Client: Which surface of the target does this binder cover?

Consultant: The target is a heavy metal transport/detoxification protein from Pseudomonadota, possibly just one domain of it. The binder, a nanobody, covers parts of its helices and the neighboring loops, a surface rich in charged side chains with a few nonpolar ones among them.

Client: Here is the target sequence: MAHQGQGPAGDRVELLMQVEGMTCAGCVEAVTRAIRRLDPEAAVAVDLGQGRVSVTTDAQAIDVAQVLQRAGYEARAMTG

And here is the starting nanobody: QVQLVESGGGLVQAGGSLRLSCAASGFTETILIEHWYRQAPGKEREWVAAIVVDSGSTHYADSVKGRFTISRDNAKNTVYLQMNSLKPEDTAVYYCNVPAGDSGGYEYDYWGQGTQVTVSA

Modelled complex:
């Protein structure tokens, strides 16, 4: 049996995302729903004023950005 | 018609292993994310694992990390859940799920009918 049975598992960490296009009254809910399609146990906090989203997850930032893009929101991980 | 069919459930003693399968058919667009959920009698359905088809990334509920592995055979459009070191609290009906919005424009979550896993002490 190869090492397949253990599979790599990442710890949950906070990802900070810069998110554009959050201009609607329902954007908090839509962004949260999109992220939870990827990770239903993600903790999500949205700052509409700053266009920032905090995601606590073991998912990769590229996957988070992709689910947000499919929901209509451009997103990138913040460097600072 | 979109259909998800789970199989591979059964009775197993604690410490044992099972592999579940979820065959998807009738999807006209690419499945992007798939999940396993489970529901024990009298409890709410709980999320177990996810796989992102494009990247191959996997994510797990804390209760199953290190014991369960989700994987996918893209050629067969089939997702697997390898369950090792099974415990009586893993007893549940296991469902596969394709969430709305992540399957190329499908409006609704899709669920299979479930497969029973029973783990005896």
């Amino acid at each position: 049996m190869a090492h397949q049975g253990q599979g790599p598992a990442g710890d949950r960490v906070e990802l900070l995302m810069q998110v554009e296009g959050m201009t609607c009254a329902g954007c908090v809910e839509a962004v949260t729903r999109a992220i939870r399609r990827l990770d239903p146990e993600a903790a999500v906090a949205v700052d509409l004023g700053q266009g920032r989203v905090s995601v606590t997850t073991d998912a990769q930032a590229i996957d988070v950005a992709q689910v947000l893009q499919r929901a209509g929101y451009e997103a990138r991980a913040m460097t600072g | 018609q979109v259909q998800l069919v789970e199989s591979g459930g059964g009775l197993v003693q604690a410490g044992g292993s099972l592999r579940l399968s979820c065959a998807a058919s009738g999807f006209t667009e690419t499945i992007l994310i798939e999940h396993w959920y489970r529901q024990a009698p009298g409890k709410e359905r709980e999320w177990v694992a996810a796989i992102v088809v494009d990247s191959g990334s996997t994510h797990y509920a804390d209760s199953v990390k290190g014991r369960f592995t989700i994987s996918r055979d893209n050629a067969k459009n089939t997702v697997y859940l390898q369950m090792n070191s099974l415990k009586p609290e893993d007893t549940a009906v296991y469902y596969c799920n394709v969430p709305a919005g992540d399957s190329g424009g499908y409006e609704y979550d899709y669920w299979g009918q479930g497969t029973q896993v029973t783990v005896s002490a």

How do we judge a substitution?

Consultant: Each variant is compared with the parent sequence, the best design so far. All structures and outcomes are computed predictions, not measurements. Numbering runs sequentially along each chain and follows no antibody scheme.

Client: Can you tell me whether phenylalanine in place of both Leu32 and Val52, with glutamate in place of Ser55, improves or worsens binding?

Consultant: It is predicted to worsen it, and no reliable binding arrangement emerges. In the parent, Leu32 rests against target Arg70, Val52 grazes target Leu38 and Asp63, and Ser55 hydrogen-bonds to that aspartate. Glutamate may repel Asp63, and a ring at 52 may crowd it.

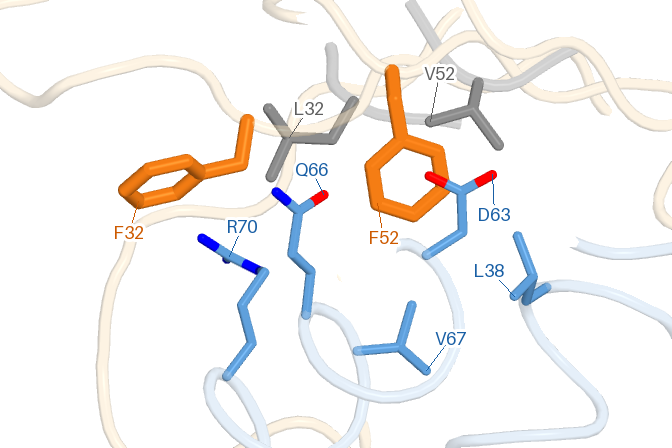
Phenylalanine in place of Val52 and Leu32 near target Leu38, Asp63 and Arg70, with old side chains gray, new ones orange and target residues blue. In every panel, a dashed line is a polar contact in that particular model; the text goes by what most predictions agree on, which may be fewer bonds.

Client: Would phenylalanine in place of both Leu32 and Asp102, with tyrosine in place of Ser57, be considered affinity-maturing?

Consultant: No, predicted affinity stays flat. The binder shifts: Phe32 spreads across target Gln66, Val67 and Arg70, and Phe102 meets target Ala71. Position 57 loses its hydrogen bond to target Asp63, so gains and losses may cancel.

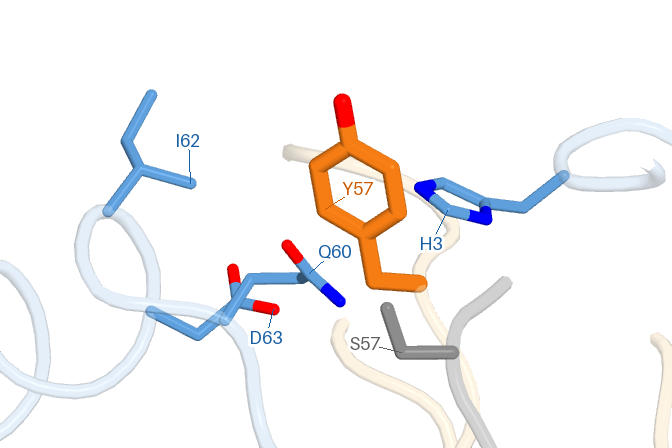
Tyrosine in place of Ser57, with target Gln60 and Asp63.

Client: True or false: with glutamate in place of Leu32, aspartate in place of Ser55 and glycine in place of Ala100, the binder does less well than the parent sequence.

Consultant: True, it is expected to bind less well, and its placement becomes uncertain. Aspartate at 55 could repel target Asp63, while glycine may loosen the CDR3 backbone that hydrogen-bonds to target Arg37.

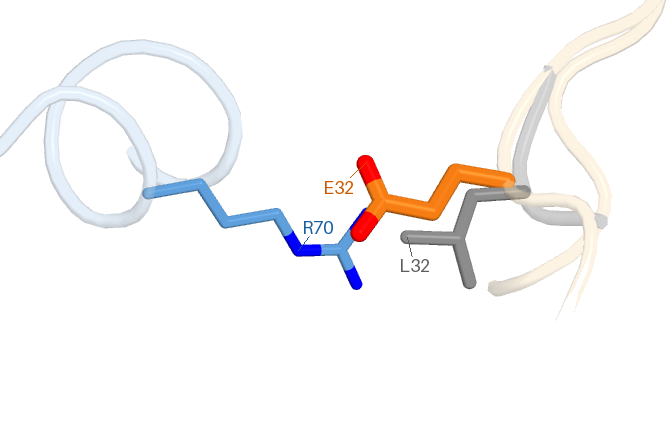
Glutamate in place of Leu32 near target Arg70, with the variant overlaid on the parent's pose.

Client: What happens to binding with methionine in place of both Val52 and Ser57, and glycine in place of Asp102?

Consultant: Predicted binding decreases, with no dependable docking. Methionine cannot reproduce Ser57's hydrogen bond to target Asp63, and two longer side chains may crowd that spot.

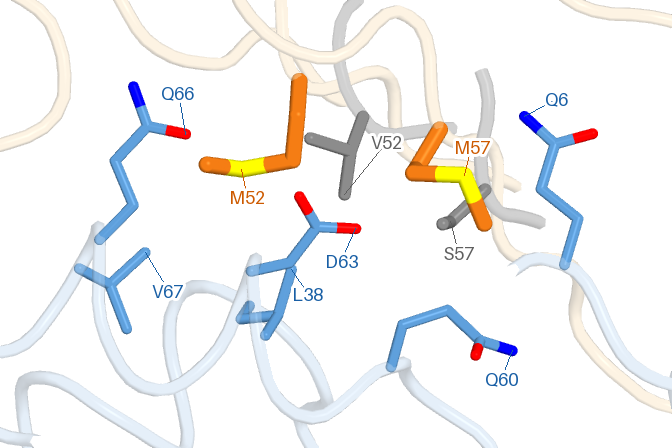
Methionine in place of Val52 and Ser57, with target Leu38, Gln60 and Asp63.

Client: Do leucine in place of Ile33, aspartate in place of Pro99 and glutamine in place of Ala100 improve or worsen binding?

Consultant: Neither; the prediction looks neutral. The binder moves, Leu33 keeps contact with target Leu38 while adding Arg37, and Asp99 forms a salt bridge to that arginine. Position 100 loses its backbone hydrogen bond there, perhaps offsetting the gain.

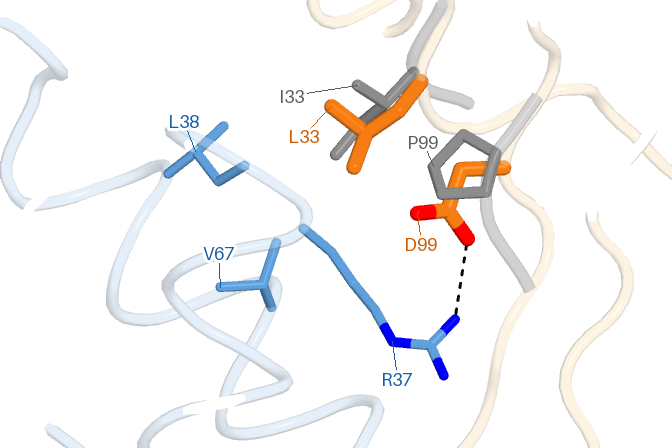
Leucine in place of Ile33 and aspartate in place of Pro99, with target Arg37 and Leu38.

Client: Would lysine in place of Ile33, proline in place of Val52 and isoleucine in place of Asp102 mature affinity?

Consultant: No, they erode predicted affinity and leave the complex poorly defined. Lysine brings positive charge near target Arg37, and proline could distort the start of CDR2.

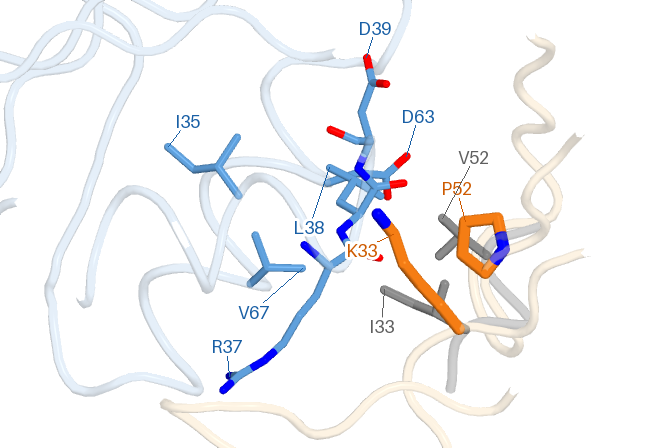
Lysine in place of Ile33 and proline in place of Val52, overlaid on the parent's pose, with target Arg37, Leu38 and Asp63.

Client: True or false: glutamate in place of Ile33, alone, weakens binding.

Consultant: True, as modelled, and no convincing pose remains. Ile33 lies against target Leu38, so losing that nonpolar contact probably hurts in this sequence.

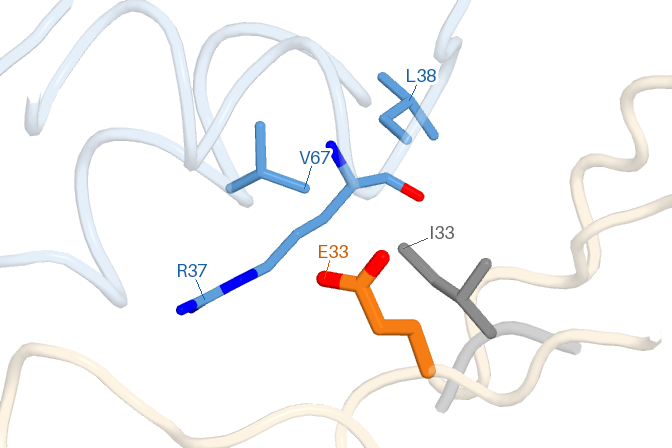
Glutamate in place of Ile33, with target Arg37, Leu38 and Val67.

Client: Suppose we have tryptophan in place of Leu32, tyrosine in place of His35 and valine in place of Ser57. What happens?

Consultant: Expected binding falls, and the binder finds no settled position. The parent's His35 hydrogen-bonds to the backbone of target Arg37 and touches Pro40, where tyrosine may not fit. Valine also lacks the hydroxyl that Ser57 offers target Asp63.

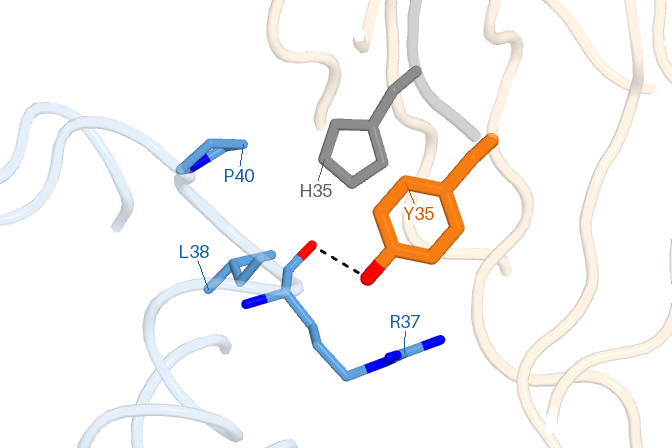
Tyrosine in place of His35, with target Arg37, Leu38 and Pro40.

Client: Is binding better or worse with threonine in place of Ile33, valine in place of Ser55 and glycine in place of Ala100?

Consultant: Worse, in the prediction, with the docking unresolved. Threonine offers target Leu38 less nonpolar surface, and valine cannot donate a side-chain hydrogen bond to target Asp63. Either could matter, as could the glycine.

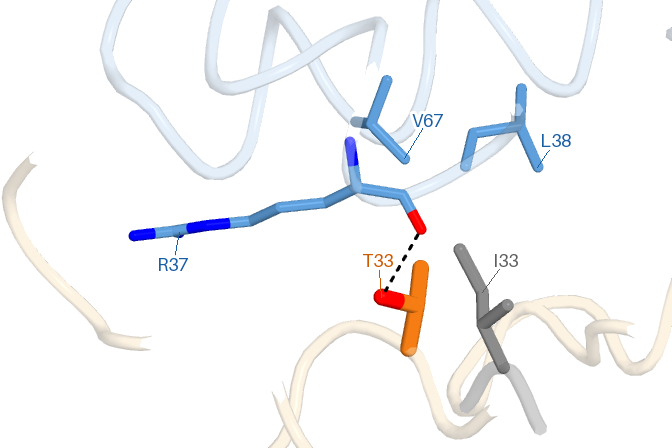
Threonine in place of Ile33, with target Arg37, Leu38 and Val67.

Client: Would isoleucine in place of His59 count as affinity-maturing?

Consultant: Yes, it raises predicted affinity greatly. In CDR2, histidine hydrogen-bonds to target Asp58 and lies against Asp58 and Ala59. Isoleucine gives up the bond but keeps both contacts and reaches target Leu38 and Asp39 too. A branched, nonpolar side chain apparently fills this spot better. This variant becomes the parent sequence.

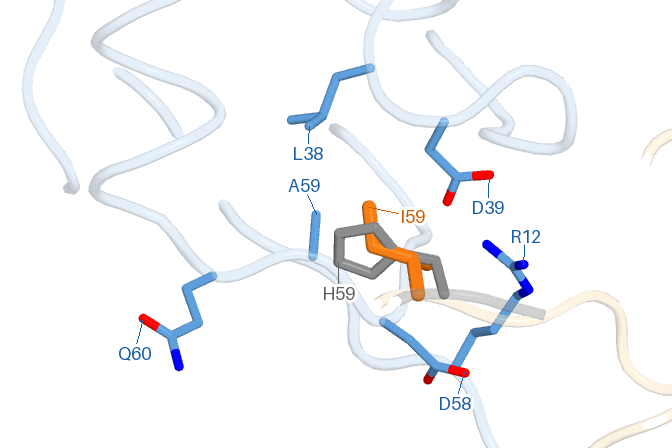
Isoleucine in place of His59, with target Leu38, Asp39, Asp58 and Ala59.

Client: True or false: on this new parent, glutamate in place of Ile33 lowers affinity.

Consultant: True, predicted affinity drops. This time glutamate forms salt bridges with target Arg37 and Arg70, but it leaves Leu38. Exposed charge pairs compete with water and may not repay the lost packing.

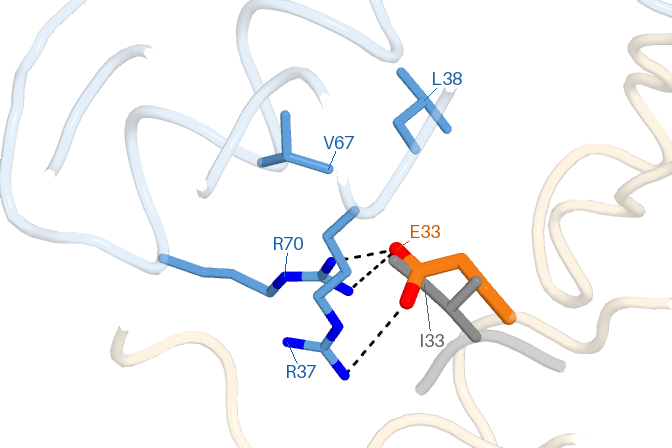
Glutamate in place of Ile33, with target Arg37, Leu38 and Arg70.

Client: What does phenylalanine in place of Tyr106 do to binding?

Consultant: Predicted binding stays put. Neither ring at this CDR3 position holds a lasting contact with the target, so the hydroxyl seems dispensable.

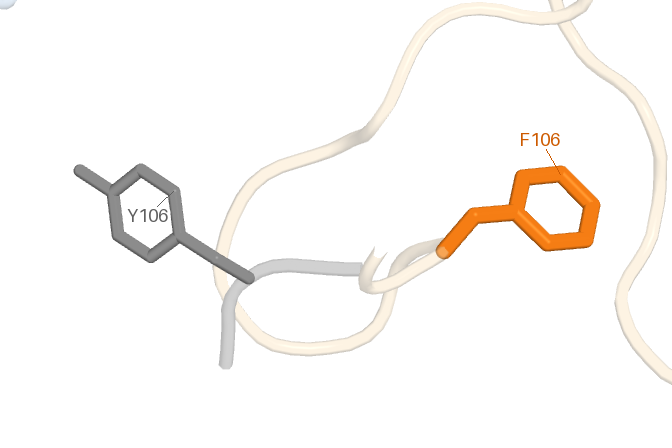
Phenylalanine in place of Tyr106, with the parent overlaid on the new pose and no target residue near enough to draw.

Client: Does phenylalanine in place of both Leu32 and Pro99, with glycine in place of Tyr106, help or hurt?

Consultant: It helps predicted binding, and all three are carried forward. Phe32 keeps the contact with target Arg70 and Phe99 the one with target Arg37, while position 106 stays clear of the target. Aromatic faces can pair well with arginine's flat, charged end, though no single substitution can be credited.

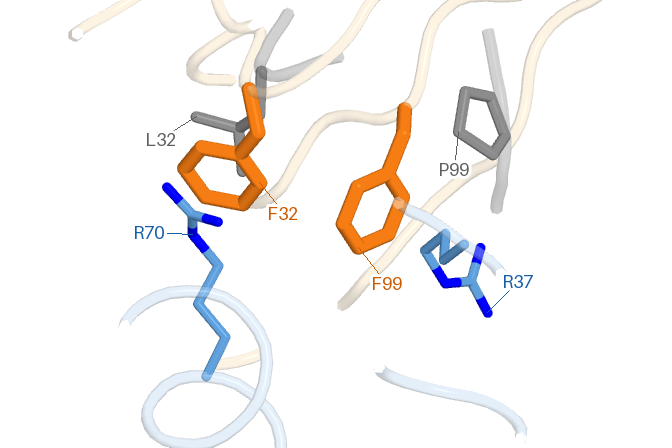
Phenylalanine in place of Pro99 and Leu32, with target Arg37 and Arg70.

Client: Would glutamate in place of Ile33, tyrosine in place of Glu34 and phenylalanine in place of Ile51 mature affinity?

Consultant: Yes, computed affinity rises, making this the parent sequence. Glu33 now lies against target Leu38, while positions 34 and 51 have no persistent target contact. Binder Tyr60 and Asp62 gain backbone hydrogen bonds to target Arg12 and Glu41, respectively, though His35 leaves target Pro40. Glutamate alone fared worse twice, so its neighbors may reshape the site, perhaps helped by removing the adjacent charge at 34.

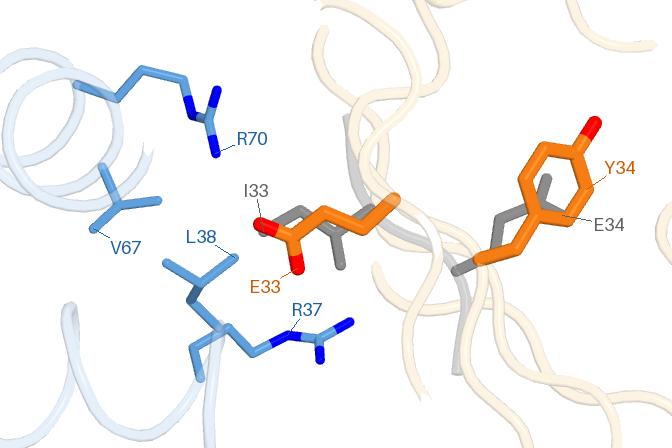
Glutamate in place of Ile33 and tyrosine in place of Glu34, with target Arg37, Leu38 and Arg70.

Client: True or false: tyrosine in place of Glu33, tryptophan in place of Asn97 and aspartate in place of Glu107 weaken binding.

Consultant: True, weaker binding is predicted. Tyr33 touches both target Arg37 and Leu38, but tryptophan gives up Asn97's hydrogen bond to Arg37, and binder Asp62 loses its salt bridge to target Arg12. Those polar losses may outweigh the added packing.

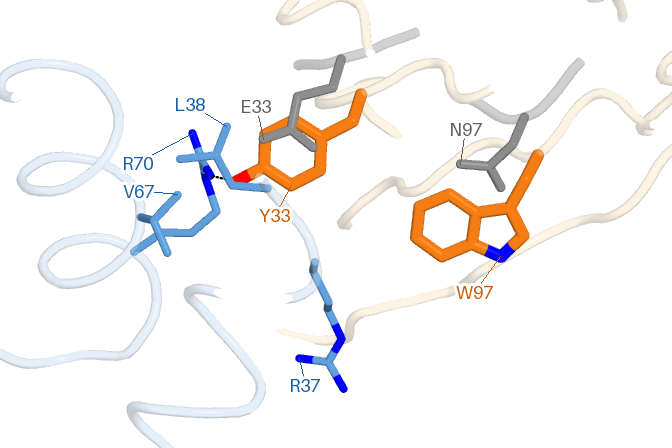
Tyrosine in place of Glu33 and tryptophan in place of Asn97, with target Arg37, Leu38 and Arg70.

Client: Take arginine in place of Glu33, serine in place of Asp54 and valine in place of Ile59. What happens?

Consultant: Predicted binding decreases sharply. The binder shifts, and although Ser54 gains a hydrogen bond to target Gln66, the shorter Val59 no longer reaches target Leu38. Arg33 still touches Leu38 but may be repelled by the target's nearby arginines.

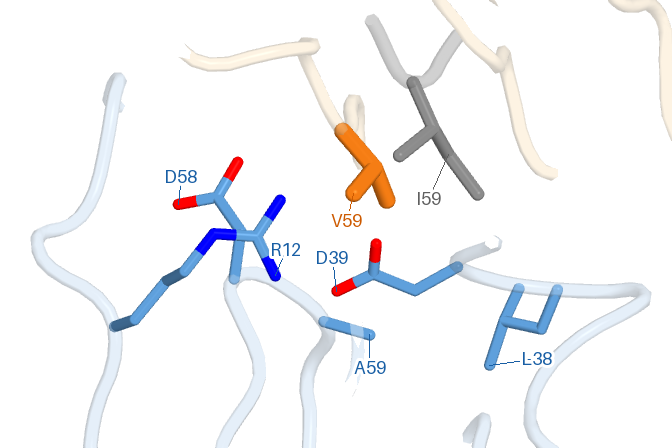
Valine in place of Ile59, with target Leu38, Asp39, Asp58 and Ala59.

Client: Does glutamine in place of His35 improve or worsen binding?

Consultant: It worsens modelled binding. Histidine both hydrogen-bonds to target Arg37 and packs against it, whereas glutamine manages only a bond to its backbone. The ring's packing seems to matter.

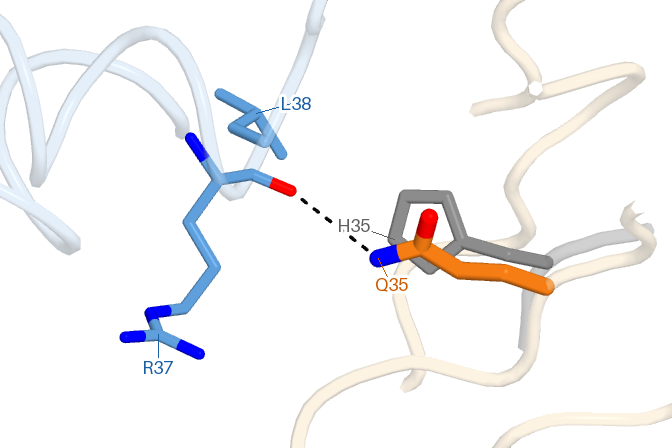
Glutamine in place of His35, with target Arg37 and Leu38.

Client: Are leucine in place of Phe32, glutamine in place of Glu33 and serine in place of Val98 affinity-maturing?

Consultant: No, expected affinity is about level. Leu32 still meets target Arg70 and Gln33 target Leu38, while binder Asp102 gains a backbone hydrogen bond to Arg70. Neither the ring at 32 nor the charge at 33 appears essential.

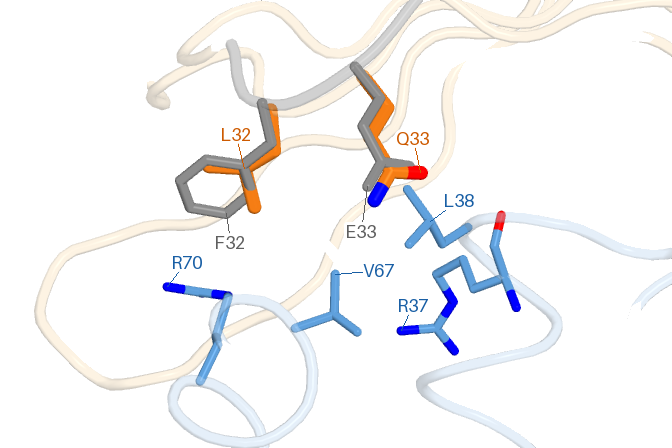
Glutamine in place of Glu33 and leucine in place of Phe32, with target Leu38 and Arg70.

Client: True or false: isoleucine in place of Phe32, alanine in place of Ser57 and tyrosine in place of Ile59 reduce binding.

Consultant: True, the predicted loss is large, and no trustworthy pose survives. Tyrosine may be too bulky for Ile59's niche, and alanine removes a hydrogen bond to target Asp63, but their effects cannot be separated.

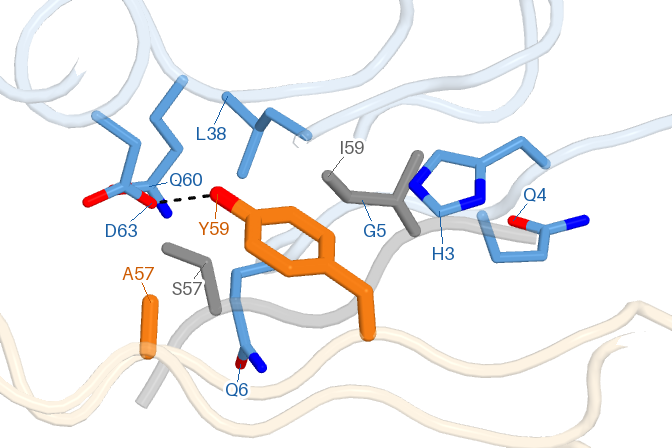
Tyrosine in place of Ile59 and alanine in place of Ser57, with target Leu38, Gln60 and Asp63.

Client: Which design is best overall?

Consultant: The one carrying Phe32, Glu33, Tyr34, Phe51, Ile59, Phe99 and Gly106, with a confidently modelled interface and far better predicted binding than the start: QVQLVESGGGLVQAGGSLRLSCAASGFTETIFEYHWYRQAPGKEREWVAAFVVDSGSTIYADSVKGRFTISRDNAKNTVYLQMNSLKPEDTAVYYCNVFAGDSGGGEYDYWGQGTQVTVSA

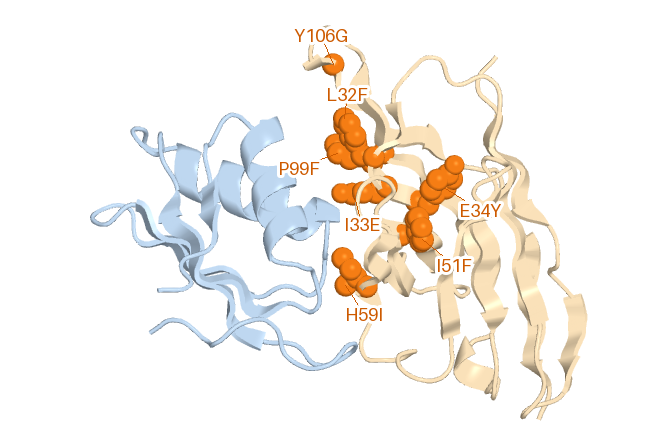
The whole final complex, with the target pale blue, the binder pale orange and side chains that differ from the start as orange spheres.

Client: So what does this target want from a binder?

Consultant: The predictions most clearly favor isoleucine at binder position 59, spanning target Leu38, Asp39, Asp58 and Ala59. They favor surrounding target Arg37 with His35, Asn97, Phe99 and Asp109, and covering target Arg70 with phenylalanine or leucine at 32. Position 33 does best packed against target Leu38, with glutamate suitable only in the right surroundings.

The best design also keeps small hydroxyl side chains at 55 and 57 for target Asp63, with Val52 alongside. Its framework contributes Trp47 against target Pro40 and Glu41, and salt bridges from Asp62 to target Arg12 and Lys65 to target Asp58.

The predictions disfavor glutamine at 35. They also argue against acids at 55, bulk at 52, positive charge at 33 and valine or tyrosine at 59, though those warnings rest only on combined substitutions.